The surface this nanobody covers is mostly helical, running from an aromatic patch near the N-terminus, across a belt rich in acidic side chains, to a tryptophan with basic residues nearby. It belongs to a HEAT repeat domain-containing protein from Pseudomonadota.

The target sequence is: MNLYNQTLLNEFYSQNFSKEELIKRFDLECYSPAAFISKEIGIASKKENADELEDAITLVFIFNEKDVPVEQLNFLLLEHWHYKHEDIASLLQDIRSESSVECLFKAIQEDYKYLSFDDSYALAIKCIWALGGINNENAKSKLSELCQSDIAIIKSNAENQLARLAHS

The starting nanobody is: QVQLVEYGGGSVQAGGYLRLSCVASGSTNLLLDMGWYRQAPGKERELVASIDFGGSTNYADSVKGRFTISRDNAKNTVYLQMNSLKPEDTAVYYCAAKGFKGPRYDYWGQGTQVTVSS

Nobody has measured binding here; the structures and outcomes are all computed predictions. Numbering is sequential along each chain and follows no antibody scheme. Each design is built on the best one so far, the template, and judged against it. Mutations are always in the binder.

We begin with L32R in CDR1 and K101H in CDR3, which give what is predicted to be a worse binder. In the template, Leu32 rests on the target's Phe61 and Asp87, while Lys101 lies along target Tyr13 and pairs with its acidic neighbours Asp51, Glu54 and Asp55. A shorter, mostly neutral histidine would plausibly serve that cluster poorly, but the variant cannot be placed reliably, and either mutation could be responsible.

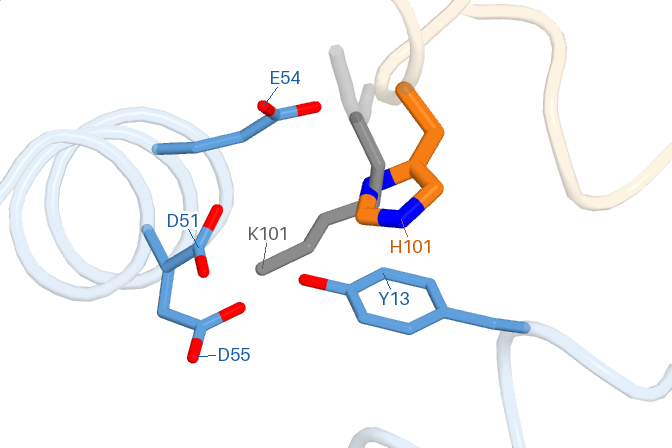
K101H beside target Tyr13, Asp51, Glu54 and Asp55, with the old side chain gray, the new one orange and target residues blue. These views use one predicted model apiece and draw its polar contacts as dashes; the description keeps to bonds found in a majority of the models.

For N29I in CDR1, the computed verdict is that binding worsens. The binder's Asn29 touches target Phe12 and hydrogen-bonds to the backbone of Phe12 and Phe17. An isoleucine side chain cannot make those bonds, which may be the problem, although its own contacts are too uncertain to read.

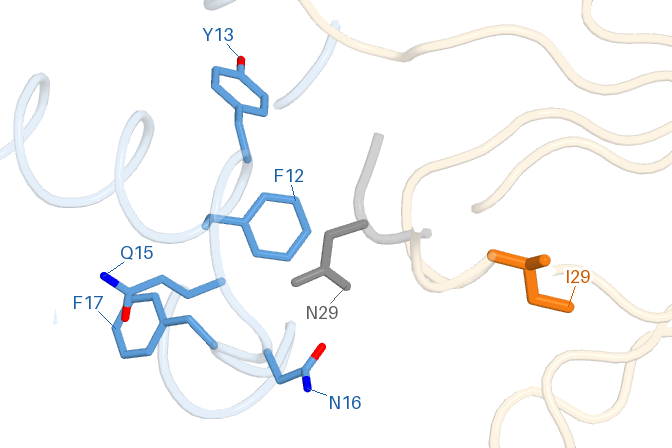
N29I laid onto the earlier pose, near target Phe12, Gln15 and Phe17.

With F100T and P103F in CDR3, modelled engagement of the target is reduced relative to the template. Phe100 had been leaning on target Thr58, and Pro103 on target Tyr83. No dependable docking emerges. Losing an aromatic ring or the proline's restraint on the loop could each explain that.

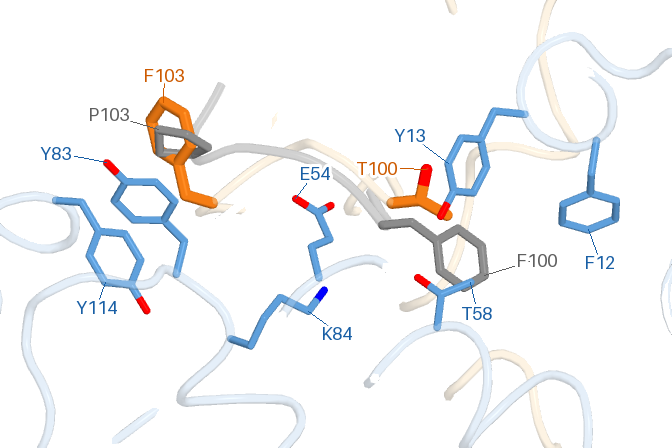
F100T and P103F among target residues including Thr58, Tyr83 and Lys84.

Predicted affinity after K98R in CDR3 stands far above the template's. The lysine formed a salt bridge with target Glu86; arginine keeps it and also reaches Asp87. Its broad guanidinium group seems well suited to spanning adjacent carboxylates, enough to outweigh approaching the target's positive Lys126. Backbone hydrogen bonds also appear from binder Asn29 to target Gln15 and from binder Gly99 to target Lys84. This becomes the template.

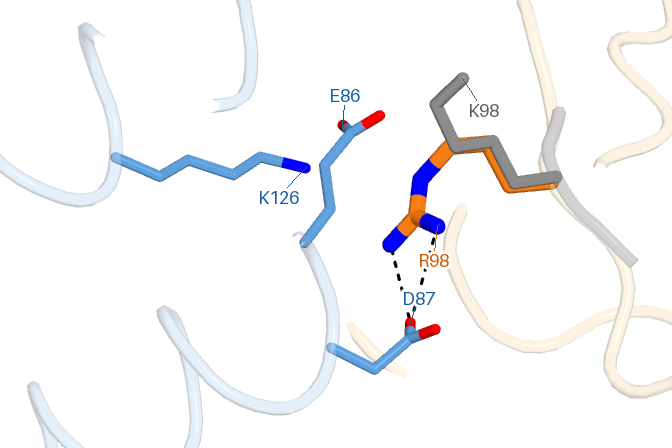
K98R with target Glu86, Asp87 and Lys126.

D52E with S56N, both in CDR2, is expected to make a much worse binder. Position 52 gives up packing against target Phe61 for a hydrogen bond to Ser90, and remains near the like-charged Asp94. The new Asn56 bonds to that aspartate, which serine only grazed. Elsewhere, binder Phe100 leaves Phe61 and binder Lys101 loses its bridge to Asp51. The added polar contacts apparently do not repay these losses.

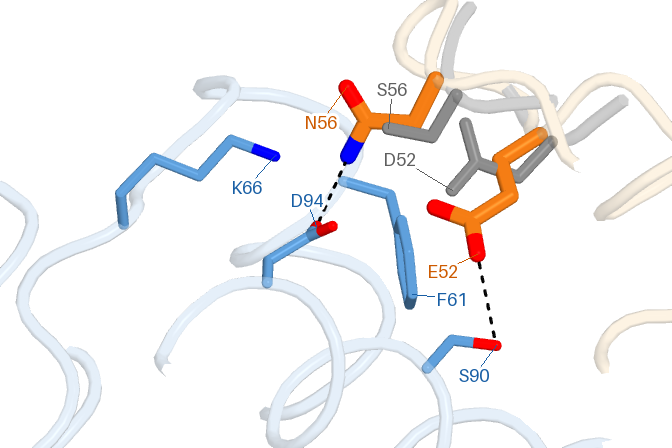
D52E and S56N with target Phe61, Lys66, Ser90 and Asp94.

On N29G and L30Y in CDR1, the prediction is that binding improves. Glycine surrenders the asparagine's hydrogen bonds, but Tyr30, replacing a leucine that sat on target Tyr13, takes over much of the job: it packs against the target's Phe12 and Gln15 and bonds to the Phe17 backbone. Binder Phe100 also gains contact with Phe12 and Tyr13. Glycine may give the loop freedom to rearrange, though the mutations cannot be credited separately. Both are carried forward.

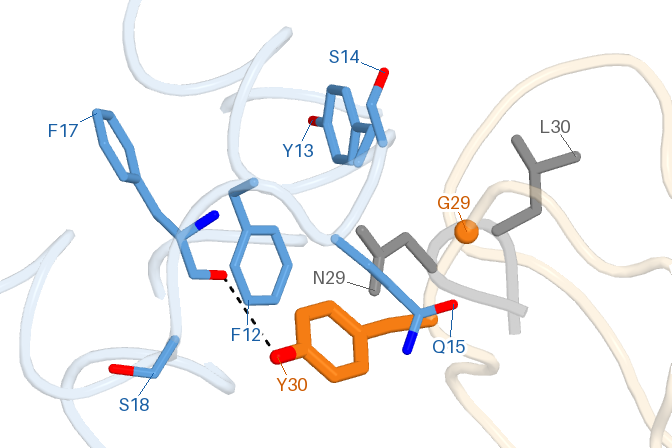
N29G and L30Y near target Phe12, Tyr13, Gln15 and Phe17, with the old binder laid onto the new pose.

D52N and F53Y in CDR2 raise modelled engagement over the template's. Asn52 stays against target Phe61, and Tyr53 keeps the old ring's contacts with target Phe12 and Lys19 while adding Phe61. Binder Ser56 picks up a hydrogen bond to target Asp94. Shedding a negative charge near an acidic surface may help, as may the extra aromatic packing. The pair joins the template.

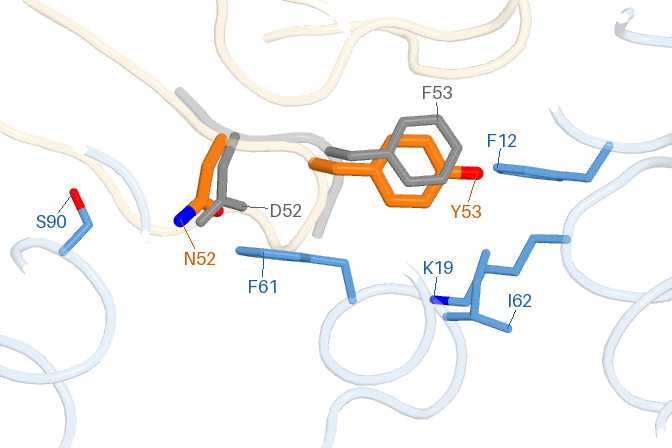
D52N and F53Y with target Phe12, Lys19, Phe61, Ile62 and Ser90.

After L32F in CDR1 and S56P in CDR2, computed affinity falls far below the template's. Phe32 touches the same target residues as leucine, Phe61 and Asp87, while proline cannot keep the serine's bond to target Asp94. Binder Asn58 also loses target Gln93, and Arg98 loses target Glu86. Extra bulk or a constrained CDR2 could be shifting the fit.

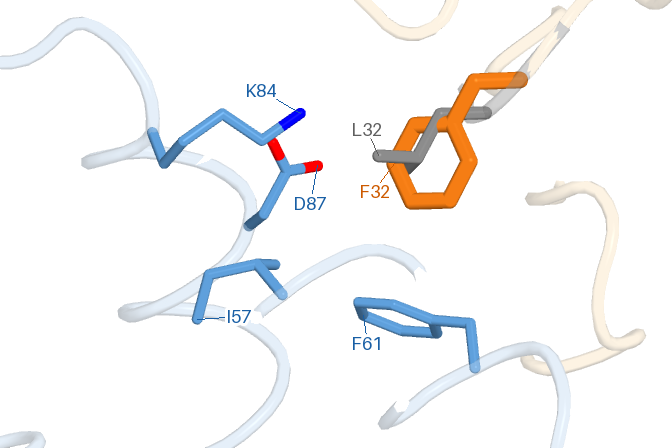
L32F with target Ile57, Phe61, Lys84 and Asp87.

G26D, at the start of CDR1, yields a binder predicted to be worse. Glycine had no consistent contact, and aspartate only brushes target Gln15, yet the binder's Tyr30 loses its bond to the target's Phe17 backbone. The cost looks indirect, perhaps because the loop needs glycine's flexibility here.

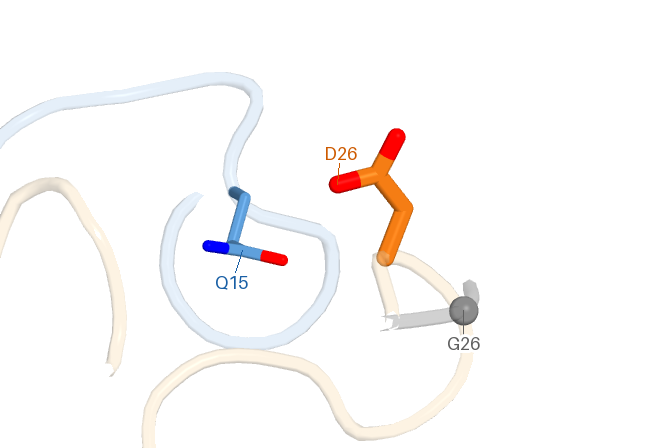
G26D beside target Gln15.

For G29N with R98K, which restores the starting residues at both positions, the computed verdict is much weaker binding. Asn29 recovers its bonds to the target backbone at Phe12 and Phe17, but binder Tyr30 loses its hold on that stretch, suggesting that they compete for one site. Lys98 bridges to target Asp87 alone, letting go of Glu86. Either change could contribute.

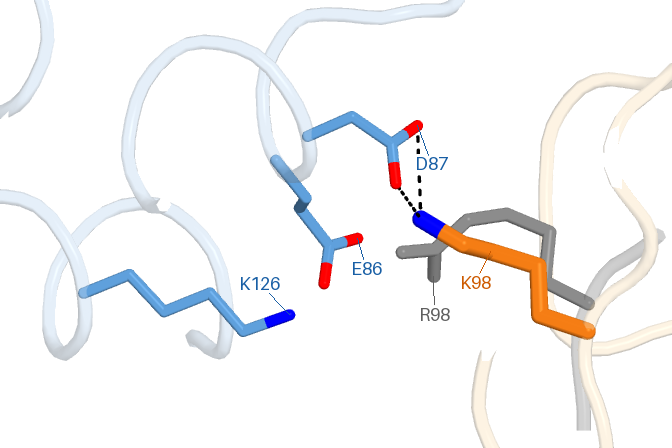
R98K with target Glu86, Asp87 and Lys126.

With N52V in CDR2 and K101H in CDR3, predicted engagement drops sharply relative to the template. The mutations replace the asparagine on target Phe61 and the lysine bridging target Glu54 and Asp55, and no trustworthy arrangement of the complex results. Histidine at 101 again accompanies a loss, which casts suspicion on the missing charge without isolating it.

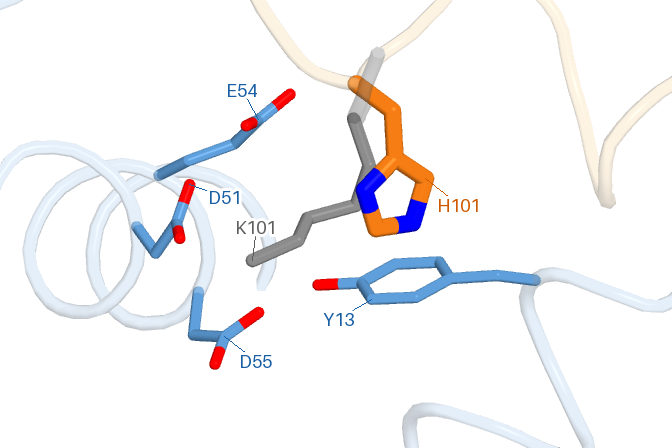
K101H with target Tyr13, Asp51, Glu54 and Asp55.

Modelled affinity after L32H in CDR1 and R104G in CDR3 lies far beneath the template's. His32 still meets target Phe61 and now hydrogen-bonds to Asp87. Arg104 had both packed against and bonded to target Tyr83, whereas glycine merely skims Tyr114. Losing that support at the side of CDR3 is a plausible cause, though the more polar residue at 32 may share the blame.

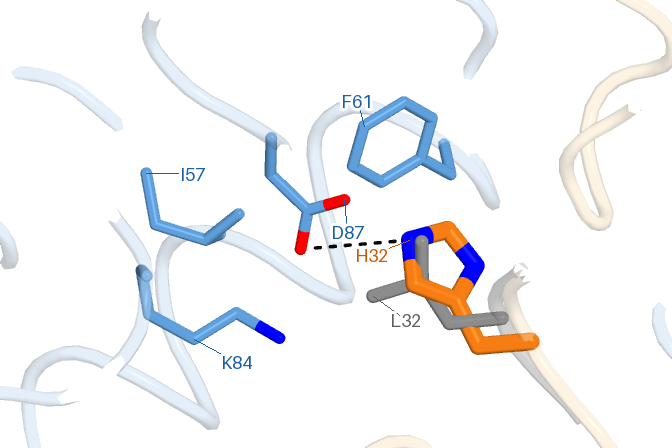
L32H with target Ile57, Phe61, Lys84 and Asp87.

Y53W and Y59F in CDR2 are expected to give a far poorer binder. Trp53 retains the target's Phe12 and Phe61 but loses Lys19, and position 59 hardly reaches target Trp129 with either ring. Farther off, binder Arg98 separates from target Glu86. The larger indole may be nudging the nanobody out of register, since the local changes alone seem too small for the result.

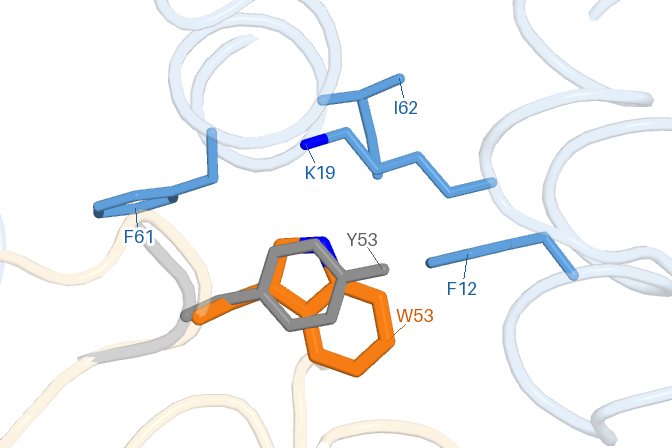
Y53W with target Phe12, Lys19, Phe61 and Ile62.

On Y30I in CDR1 with R104E in CDR3, the prediction is that binding worsens greatly. Isoleucine lacks the hydroxyl that Tyr30 offers the target's Phe17 backbone, and glutamate reverses the charge of the side chain on target Tyr83. The variant's position is too uncertain to show which matters more.

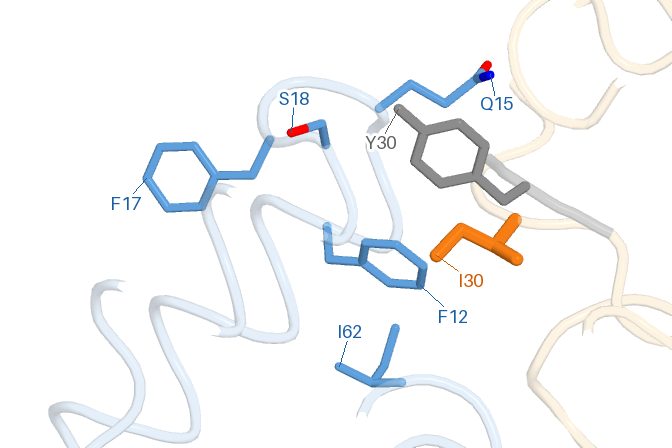
Y30I laid onto the earlier pose, near target Phe12, Gln15 and Phe17.

R104F on its own leaves computed engagement greatly reduced against the template. The phenylalanine finds hydrophobic partners in the target's Tyr114 and Leu115 but abandons Tyr83, and the backbone bond from binder Gly99 to target Lys84 disappears. This single mutation shows that position 104 matters in its own right, probably because arginine's hold on Tyr83 helps seat CDR3.

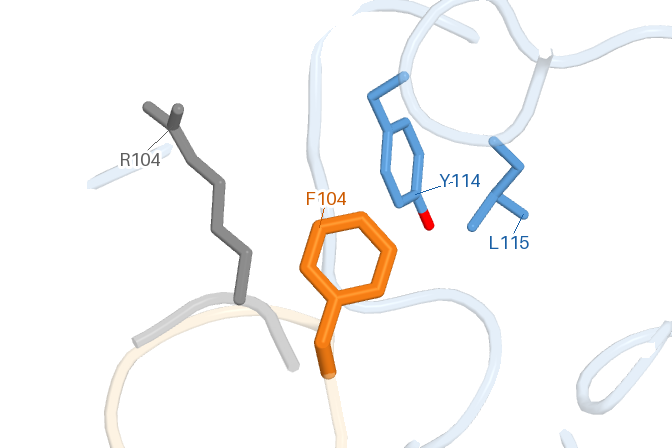
R104F near target Tyr114 and Leu115, with the old binder laid onto the new pose.

After Y30S and L32Y in CDR1, predicted affinity stands far below the template's. Ser30 makes only glancing contact with target Tyr13 and Gln15, forfeiting the tyrosine's packing and its bond to the target backbone. Tyr32 meets target Phe61 and Asp87 just as leucine did. The contacts point toward position 30, although crowding at 32 cannot be excluded.

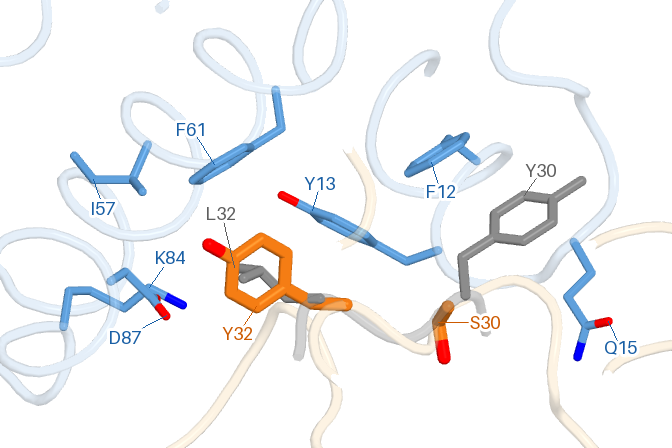
Y30S and L32Y among target residues including Phe12, Gln15, Phe17, Phe61 and Asp87.

R98N in CDR3 is modelled as a worse binder. The short, neutral asparagine scarcely reaches the target's Lys84 and Asp87, and the salt bridges to Glu86 and Asp87 are gone. Any relief from removing a positive charge near target Lys126 seems too small to compensate.

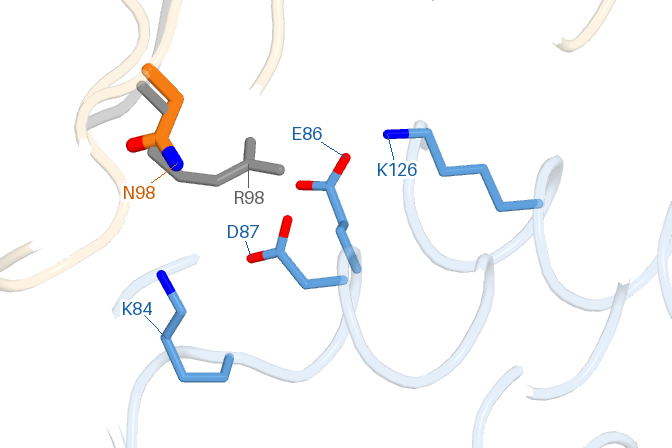
R98N with target Lys84, Glu86, Asp87 and Lys126.

For D33T in CDR1 with R98K in CDR3, the computed verdict is far weaker binding. Thr33 turns a like-charge approach to target Asp87 into a hydrogen bond, but sacrifices the salt bridge to target Lys126. Lys98 again pairs only with Asp87 and now sits near the target's Lys84. The binder's Asp33 and Arg98 may work together as a charge complement to this patch, though their shares cannot be separated here.

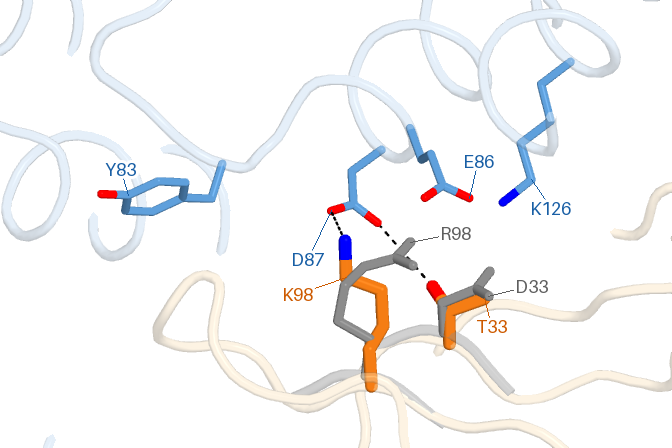
D33T and R98K with target Tyr83, Glu86, Asp87 and Lys126.

The best design overall is therefore the template carrying N29G, L30Y, D52N, F53Y and K98R. It is predicted to bind far better than the starting nanobody, and its interface is modelled with confidence.

Its sequence is: QVQLVEYGGGSVQAGGYLRLSCVASGSTGYLLDMGWYRQAPGKERELVASINYGGSTNYADSVKGRFTISRDNAKNTVYLQMNSLKPEDTAVYYCAARGFKGPRYDYWGQGTQVTVSS

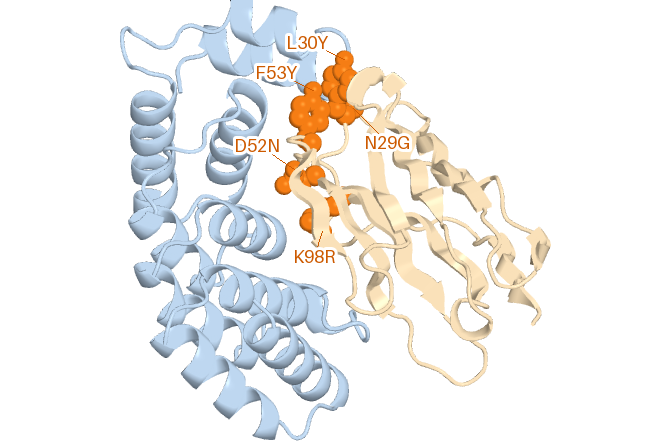
The whole final complex, with the target pale blue, the binder pale orange and side chains that differ from the start as orange spheres.

What the predictions favor along the target's acidic belt is long, positive side chains from CDR3. The clearest case is binder Arg98, which spans target Glu86 and Asp87, where lysine bridges to one or the other and asparagine to neither. Binder Lys101 serves target Glu54 and Asp55, although the evidence for it comes only from paired mutations. Binder Arg104 is favored against target Tyr83, and the retained Asp33 answers the target's Lys126.

On the aromatic patch, the predictions favor rings, with hydroxyls where they fit. Binder Tyr30, next to a glycine at 29, covers target Phe12 and bonds to the Phe17 backbone. Binder Tyr53, next to a neutral Asn52, lies across the target's Phe12, Lys19 and Phe61, while binder Phe100 nestles among Phe12, Tyr13, Thr58 and Phe61. Toward the other end of the site, the binder's Ser56 and Asn58 bond to target Asp94 and Gln93, and framework Leu47 rests on target Trp129.

The predictions argue against aspartate at binder position 26, phenylalanine at 104 and giving up arginine at 98. More tentatively, since these changes came in pairs, they also discourage replacing Leu32 with bulkier or more polar residues, shrinking Tyr30, enlarging Tyr53, altering Ser56 or putting histidine at 101. A new hydrogen bond or hydrophobic contact is seldom favored here if it costs the salt bridges or aromatic packing already in place.